# Antibody Fv design against a Flavobacterium endonuclease

Target, an endonuclease from Flavobacterium: MNHFVYILYSPTKDTYYIGETSDLENRLHWHNSGEFKSAYSKITNDWTVFFSFECQDIIQARKIEKHIKSMKSKIYLQNLSKHPEMSKKLIDRHP

Starting Fv, numbered sequentially along each chain: VH: EVQLLESGGGLVQPGGSLRLSCAASGFDIYLSATSWVRQAPGKGLEWVSAISSYRGSTYYADSVKGRFTISRDNSKNTLYLQMNSLRAEDTAVYYCAKGNNQGIIFYFWGQGTLVTVSS VL: DIQMTQSPSSLSASVGDRVTITCRASQSIRYLLNWYQQKPGKAPKLLIYALKILDSGVPSRFSGSGSGTDFTLTISSLQPEDFATYYCQQGYKLPLTFGQGTKVEIK

Predicted complex (target, then binder):
């Protein structure tokens, strides 16, 4: 079963959203439609996928999601998109 | 540091074939979407083909579909473009580019290799 | 296919000038627009991605704006090293397409 860690970007708000899902296409639609009940994603409707990568399972995806959120750094998120070795390190460090 | 090094360009007759290579270092080609982008002499940039991260799904511009084949060898960390049935309008500098996971942002580019298709 | 049209095709400006380059998409691409700089004899270099995000090492005098179909690259104070051709590129739909380029010459 494939799971994804994803990062969305809003140019309007200049802000990021981090999550995990087994269905990235459907999850992006939910964020932009306003139907997703999370209060954070309702701040705008111009979310675009900034970065995503596949994890082995939901447990790994949730560990990595939590780690990425804890960094609280736009630069860290931008580097994740630019340097795929960083996501490989996250996968290797969170079995 | 990320580096991309294209090779295999040269002079070829119409209807001929060439295989371009792009040796990647500083990243794992399996983890990134990679593309070929070409530039005819004195002209703008044209996206040619891409291969996705992980699964390796392939995509082509209509102008090359059926004639060009993108592939990669993950063990050699190398991207390829097999070009068949070449035409004069394929004359260009061919760049390989490293994209984000979706292959829509080209973060790093090679120096390019020139393909000239001429009688 | 989504056509990307840049304006102007070329311009000349003095050091210190504010330079504006526009890019129009034939249909909405939302915010999925990137800008590249290419100097003579060199490969393109990413400047701005996802509309507004500067790639690392890109000077803050570069900025991007716009939405939907109309986009602008601005150089707030042109420097001698900004002599180059600039390309917009949409990342919304395959085939990925570039504008035809805008050549910026320094007087």

All structures and binding effects described here are computed predictions, not laboratory measurements.

## Step 1

Heavy-chain p.Leu31Gln + p.Asn100Gly is combined with light-chain p.Arg30Tyr. In the starting design, Leu31 rests on target Pro84, Asn100 grazes target Phe50 and Ser81, and Arg30 hydrogen-bonds to the backbone of target Asn45.

The modelled interaction gets weaker, and the starting design remains the parent. The variant cannot be placed reliably on the target, and no single replacement can be blamed.

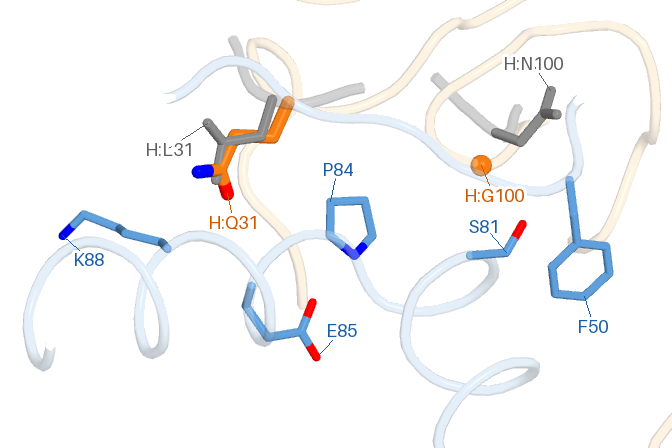
Heavy-chain p.Leu31Gln + p.Asn100Gly near target Phe50, Ser81 and Pro84, with old side chains gray, new ones orange and target residues blue. Each close-up shows one of several predicted models, with close polar atoms joined by dashes; the description keeps to bonds found in a majority of the models.

## Step 2

Light-chain p.Asp55Met replaces a CDR-L2 aspartate that forms a salt bridge with Lys82, in a target helix.

Predicted affinity decreases, and no dependable binding geometry emerges. Methionine is uncharged, so losing the partner for the lysine's positive charge is the likely cause.

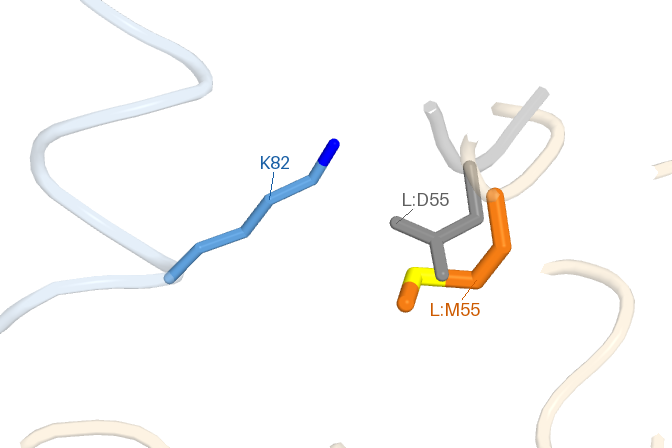
Light-chain p.Asp55Met beside target Lys82.

## Step 3

Heavy-chain p.Phe108Leu alters a CDR-H3 residue whose ring lies against target Lys82.

The replacement is computed to be unfavorable, leaving the antibody's position uncertain. A flat aromatic face may support the lysine's long side chain better than a smaller, branched leucine.

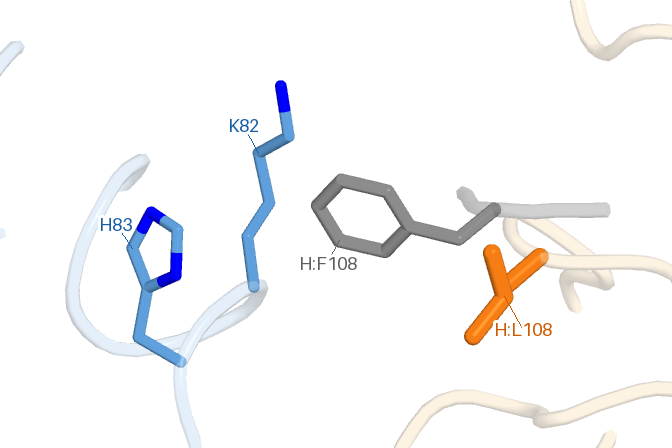
Heavy-chain p.Phe108Leu with target Lys82 and His83.

## Step 4

Light-chain p.Arg30Leu + p.Ile53Gly changes the arginine bonded to the target's Asn45 backbone and the isoleucine nestled against target Tyr9, Phe50 and Gln78.

This variant is predicted to bind more weakly and has no well-defined pose. Glycine probably leaves the aromatic patch uncovered, although leucine's inability to make the arginine's hydrogen bond could also matter.

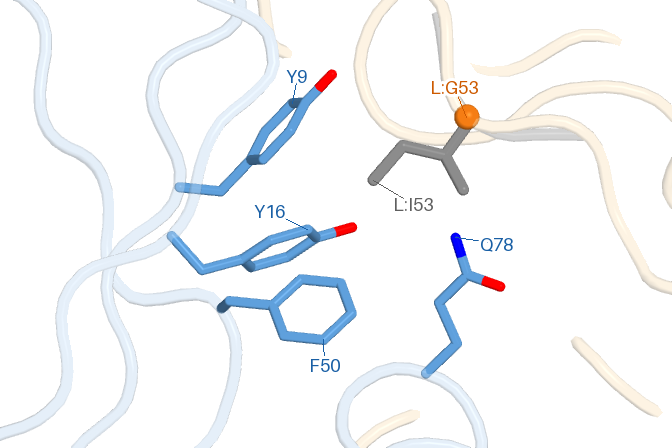
Light-chain p.Ile53Gly among target Tyr9, Tyr16, Phe50 and Gln78.

## Step 5

Heavy-chain p.Phe108Tyr accompanies light-chain p.Tyr49His + p.Ile53Leu. Phe108 contacts target Lys82, the framework residue Tyr49 lies on target Phe50, and Ile53 covers target Tyr9, Phe50 and Gln78.

The combination is inferior by the score, with no trustworthy contacts to inspect. The replacements are fairly conservative, which suggests that shape matters at one or more of these sites.

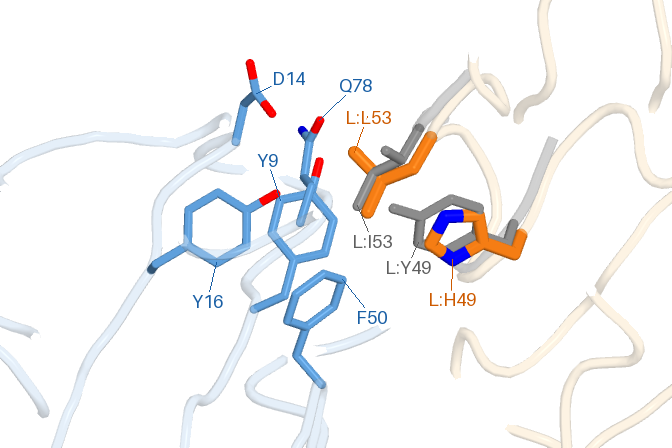
Light-chain p.Tyr49His + p.Ile53Leu near target Tyr9, Phe50 and Gln78.

## Step 6

Light-chain p.Tyr31Ser shortens a CDR-L1 side chain that touches target Pro11 and Asp46.

Predicted affinity increases, and this variant becomes the parent. Ser31 keeps the Pro11 contact but no longer reaches Asp46. Light-chain Leu51 now meets target Pro11, heavy-chain Phe108 reaches target His83, and heavy-chain Leu31 shifts from target Pro84 to Glu85. Heavy-chain Lys98 and Gln102 lose their packing on target Pro84 and Val49, respectively. Removing the bulky ring apparently lets the whole Fv settle differently.

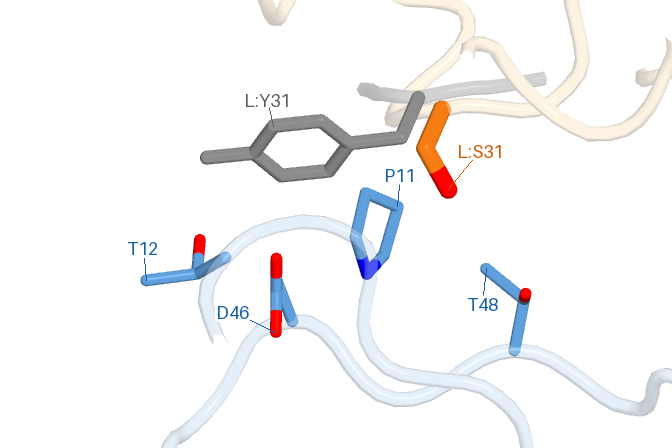
Light-chain p.Tyr31Ser near target Pro11, Asp46 and Thr48.

## Step 7

Heavy-chain p.Leu31Asn is paired with light-chain p.Ile53Met. The leucine lies along target Glu85 and Lys88, while the isoleucine sits on target Tyr9, Phe50 and Gln78.

The modelled interaction gets much weaker and the pose becomes unreliable. Polar asparagine may suit the aliphatic parts of the helix side chains poorly, or flexible methionine may fit the aromatic patch less snugly.

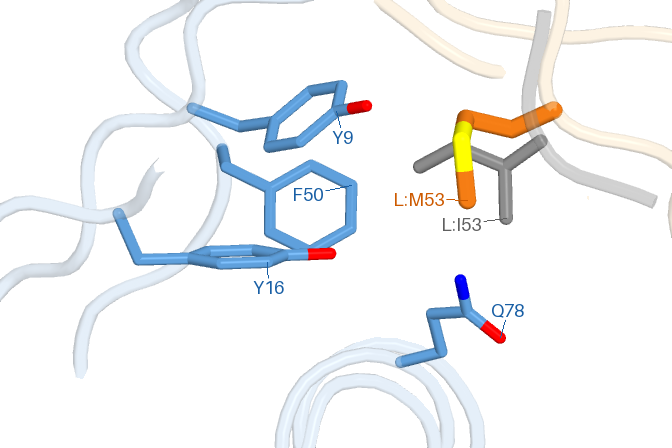
Light-chain p.Ile53Met facing target Tyr9, Tyr16, Phe50 and Gln78.

## Step 8

This step joins heavy-chain p.Asn100Thr with light-chain p.Tyr49His. In the parent, Asn100 touches and hydrogen-bonds to target Ser81, and Tyr49 contacts target Phe50.

The pair is computed to be strongly unfavorable and yields no convincing complex. Threonine may be too short to preserve the hydrogen bond, and histidine offers a smaller, more polar ring. As in step 5, the histidine's own effect is not isolated.

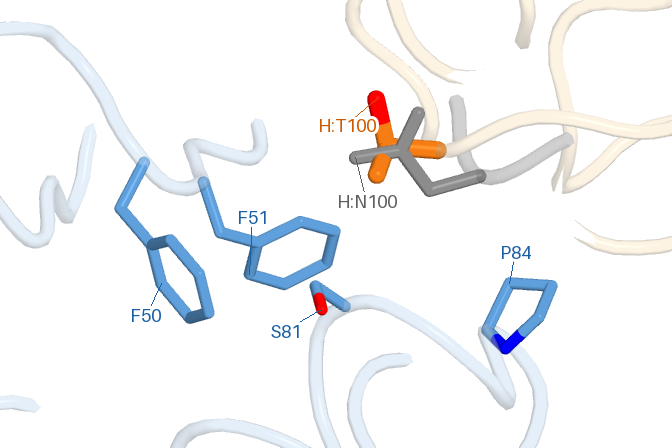
Heavy-chain p.Asn100Thr near target Phe50, Phe51, Ser81 and Pro84.

## Step 9

Light-chain p.Ser31Phe puts an aromatic ring where serine touches target Pro11.

The variant is predicted to bind more weakly, so serine stays. Phe31 contacts target Pro11 and Asp46, as the original tyrosine does. Heavy-chain Leu31 returns from target Glu85 to Pro84, heavy-chain Gln102 regains target Val49, and heavy-chain Phe108 loses target His83. This partial reversal of step 6 suggests that ring bulk, rather than the tyrosine hydroxyl, is the drawback.

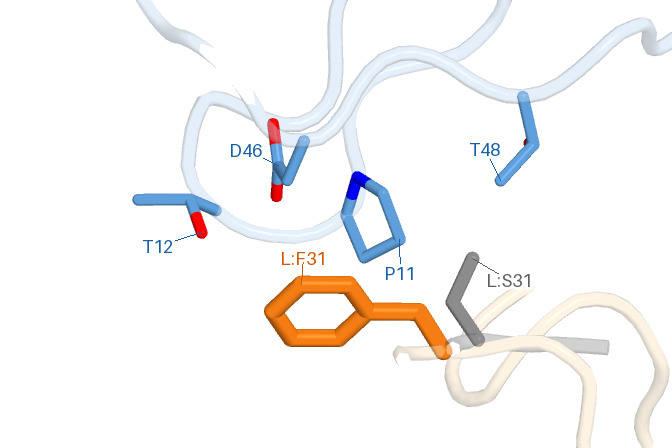
Light-chain p.Ser31Phe near target Pro11, Asp46 and Thr48.

## Step 10

Heavy-chain p.Leu31Gln + p.Gln102Ile comes with light-chain p.Lys52Val. Leu31 contacts target Glu85 and Lys88, and Gln102 only brushes target Val49 and Phe50. Lys52 leans on target Pro11 and hydrogen-bonds to its backbone.

Predicted affinity decreases sharply, and the binding mode is unresolved. Valine cannot donate the lysine's hydrogen bond, a plausible cost, but the heavy-chain replacements may also contribute.

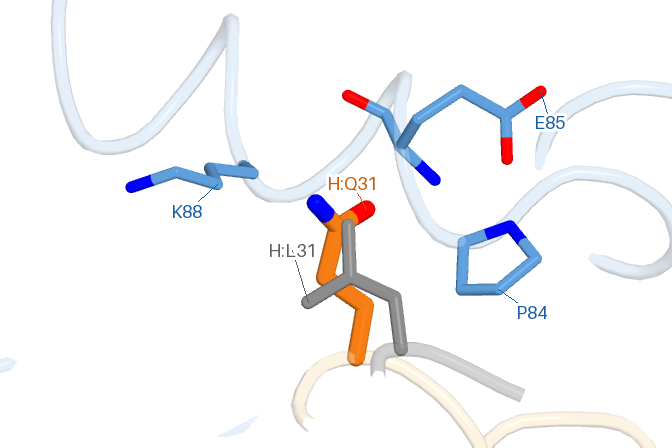
Heavy-chain p.Leu31Gln beside target Pro84, Glu85 and Lys88.

## Step 11

Light-chain p.Ser31Asp + p.Ile53Met changes the serine on target Pro11 and the isoleucine on target Tyr9, Phe50 and Gln78.

By the score the variant is far inferior, and its placement is uncertain. Aspartate might be repelled by nearby target Asp46. However, Met53 also appears in step 7 and could account for both losses.

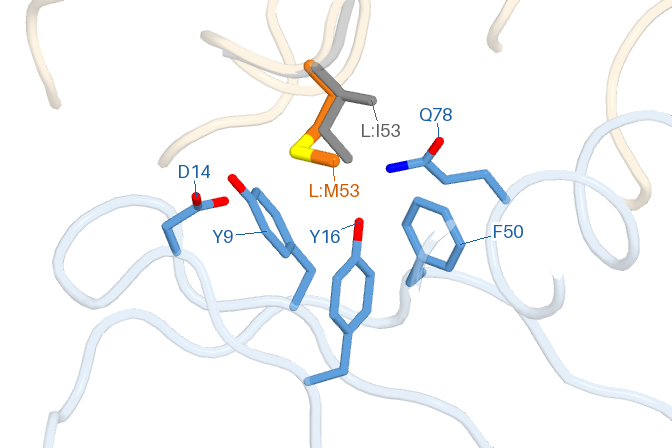
Light-chain p.Ile53Met, overlaid on the parent's pose, near target Tyr9, Phe50 and Gln78.

## Step 12

Heavy-chain p.Asn100Trp + p.Asn101Leu replaces adjacent CDR-H3 asparagines. Asn100 hydrogen-bonds to target Ser81, while Asn101 rests on target Phe51 and bonds to the backbone of target Ser52.

The modelled interaction becomes far weaker, with no credible pose. Both amides give way to hydrophobic groups, probably sacrificing those bonds, and tryptophan may also crowd the site.

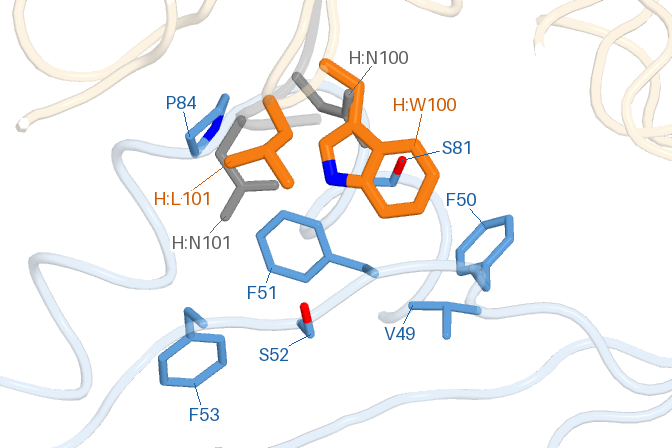
Heavy-chain p.Asn100Trp + p.Asn101Leu, overlaid on the parent's pose, near target Phe51, Ser52 and Ser81.

## Step 13

The replacements are light-chain p.Arg30Gly + p.Leu32Tyr + p.Lys52Arg. In the parent, Arg30 just skims target Thr48, Leu32 packs against that threonine, and Lys52 contacts target Pro11 and bonds to its backbone.

The set is computed to be favorable and is carried forward. Gly30 makes no persistent contact. Tyr32 keeps the Thr48 contact and adds a hydrogen bond to the backbone of Val49, in a target strand. Arg52 preserves the Pro11 interactions and extends to target Tyr9 and Asp14.

Elsewhere, light-chain Ser31 hydrogen-bonds to target Thr48, and heavy-chain Asn100 gains target Pro84 and a bond to the target's Ser81 backbone. Heavy-chain Tyr107 stops packing on Ser81. Tyrosine's hydroxyl and arginine's broad guanidinium group are plausible sources of the gain, but neither is tested alone.

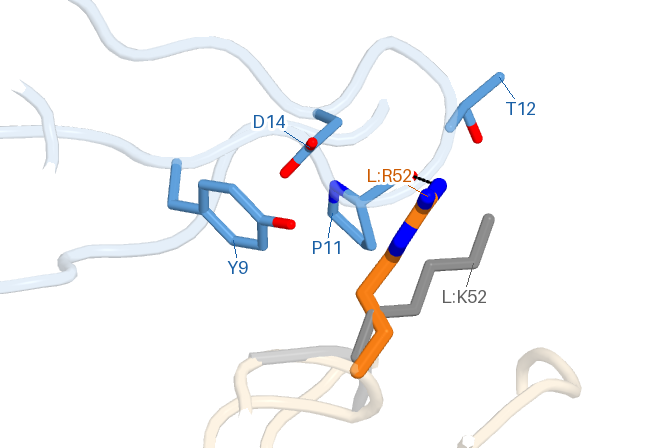
Light-chain p.Lys52Arg with target Tyr9, Pro11, Thr12 and Asp14.

## Step 14

Heavy-chain p.Tyr107Val is combined with light-chain p.Tyr49Phe + p.Leu51Met. Tyr107 hydrogen-bonds to target Ser81 and flanks target Lys82, Tyr49 lies on target Phe50, and Leu51 touches target Pro11.

The variant is predicted to bind much more weakly and cannot be positioned with confidence. Valine lacks both the ring and the hydroxyl of Tyr107, making it a reasonable suspect, though the light-chain changes cannot be excluded.

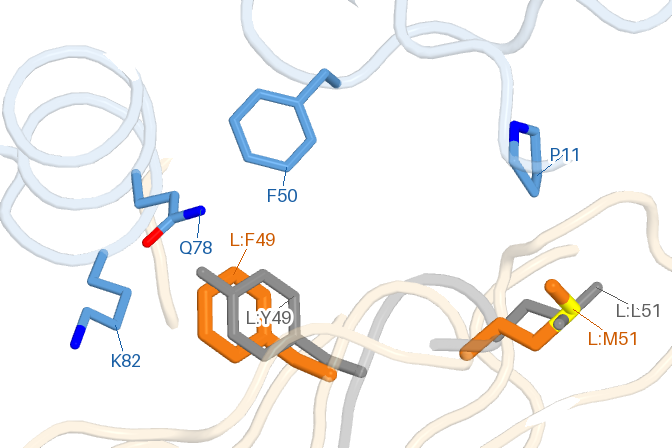
Light-chain p.Tyr49Phe + p.Leu51Met near target Pro11, Phe50, Gln78 and Lys82.

## Step 15

Heavy-chain p.Asn101Ser is paired with light-chain p.Leu96Ile. Asn101 contacts target Phe51 and bonds to the target's Ser52 backbone, whereas Leu96 has no consistent target contact.

Predicted affinity decreases substantially. Ser101 still touches Phe51 but loses the hydrogen bond, and Ile96 stays clear of the target. Neighboring heavy-chain Asn100 loses its packing and hydrogen bonds with target Ser81, while heavy-chain Leu31 and Tyr107 pick up target Pro84 and Ser81, respectively. Serine is probably too short to anchor the loop to the strand, although an indirect effect of Ile96 remains possible.

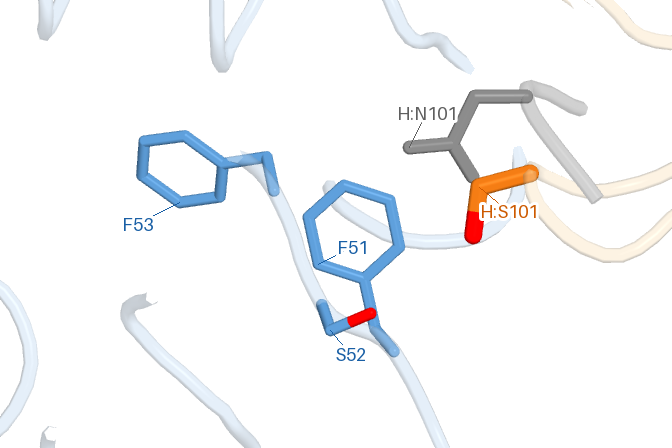
Heavy-chain p.Asn101Ser beside target Phe51, Ser52 and Phe53.

## Step 16

Heavy-chain p.Gly103Pro accompanies light-chain p.Ser56Asp. Gly103 makes no lasting contact with the target, and Ser56 hydrogen-bonds to target Lys82.

The modelled interaction gets stronger, and both replacements are kept. Asp56 forms a salt bridge with Lys82 alongside light-chain Asp55, and heavy-chain Asn100 now also touches that lysine. Pro103 remains off the target but may stiffen CDR-H3. Charge pairing is the more visible explanation, though the contributions are not separated.

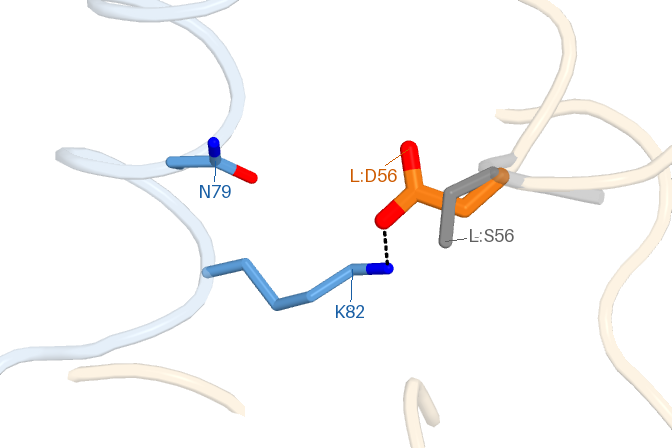
Light-chain p.Ser56Asp near target Asn79 and Lys82.

## Final design and target preferences

The best design comes from step 16. It carries heavy-chain p.Gly103Pro and light-chain p.Arg30Gly + p.Tyr31Ser + p.Leu32Tyr + p.Lys52Arg + p.Ser56Asp. It is far superior to the starting design by the score, and its interface is predicted with moderate confidence.

Final sequence: VH: EVQLLESGGGLVQPGGSLRLSCAASGFDIYLSATSWVRQAPGKGLEWVSAISSYRGSTYYADSVKGRFTISRDNSKNTLYLQMNSLRAEDTAVYYCAKGNNQPIIFYFWGQGTLVTVSS VL: DIQMTQSPSSLSASVGDRVTITCRASQSIGSYLNWYQQKPGKAPKLLIYALRILDDGVPSRFSGSGSGTDFTLTISSLQPEDFATYYCQQGYKLPLTFGQGTKVEIK

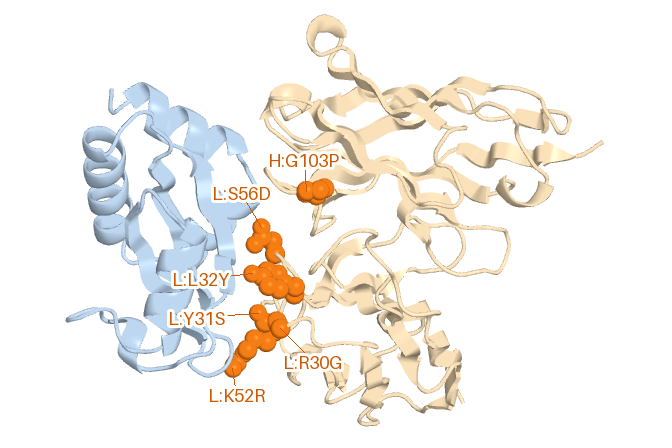
The final complex, with the target pale blue, the Fv pale orange and side chains that differ from the start shown as orange spheres.

The predictions favor surrounding target Lys82 with acidic residues at light-chain 55 and 56 and aromatic rings at heavy-chain 107 and 108. Along the same helical region, heavy-chain Lys98 bonds to the Lys82 backbone and heavy-chain Leu31 covers target Glu85 and Lys88.

Exposed target backbone appears to call for hydrogen-bonding side chains of sufficient reach. Heavy-chain Asn100 and Asn101 serve target Ser81 and Ser52, while light-chain Tyr32 and Arg52 serve target Val49 and Pro11. The aromatic patch of target Tyr9 and Phe50 is best matched, among the variants tried, by light-chain Ile53 and Tyr49. Light-chain 31, beside target Pro11 and Thr48, favors a small serine.

The clearest changes to avoid, each computed to be unfavorable alone, are an aromatic ring at light-chain 31, methionine in place of light-chain Asp55 and leucine in place of heavy-chain Phe108. Replacing heavy-chain Leu31, Asn100 or Asn101, or light-chain Tyr49 or Ile53, also consistently accompanies weaker predicted binding, though that evidence comes only from combined replacements.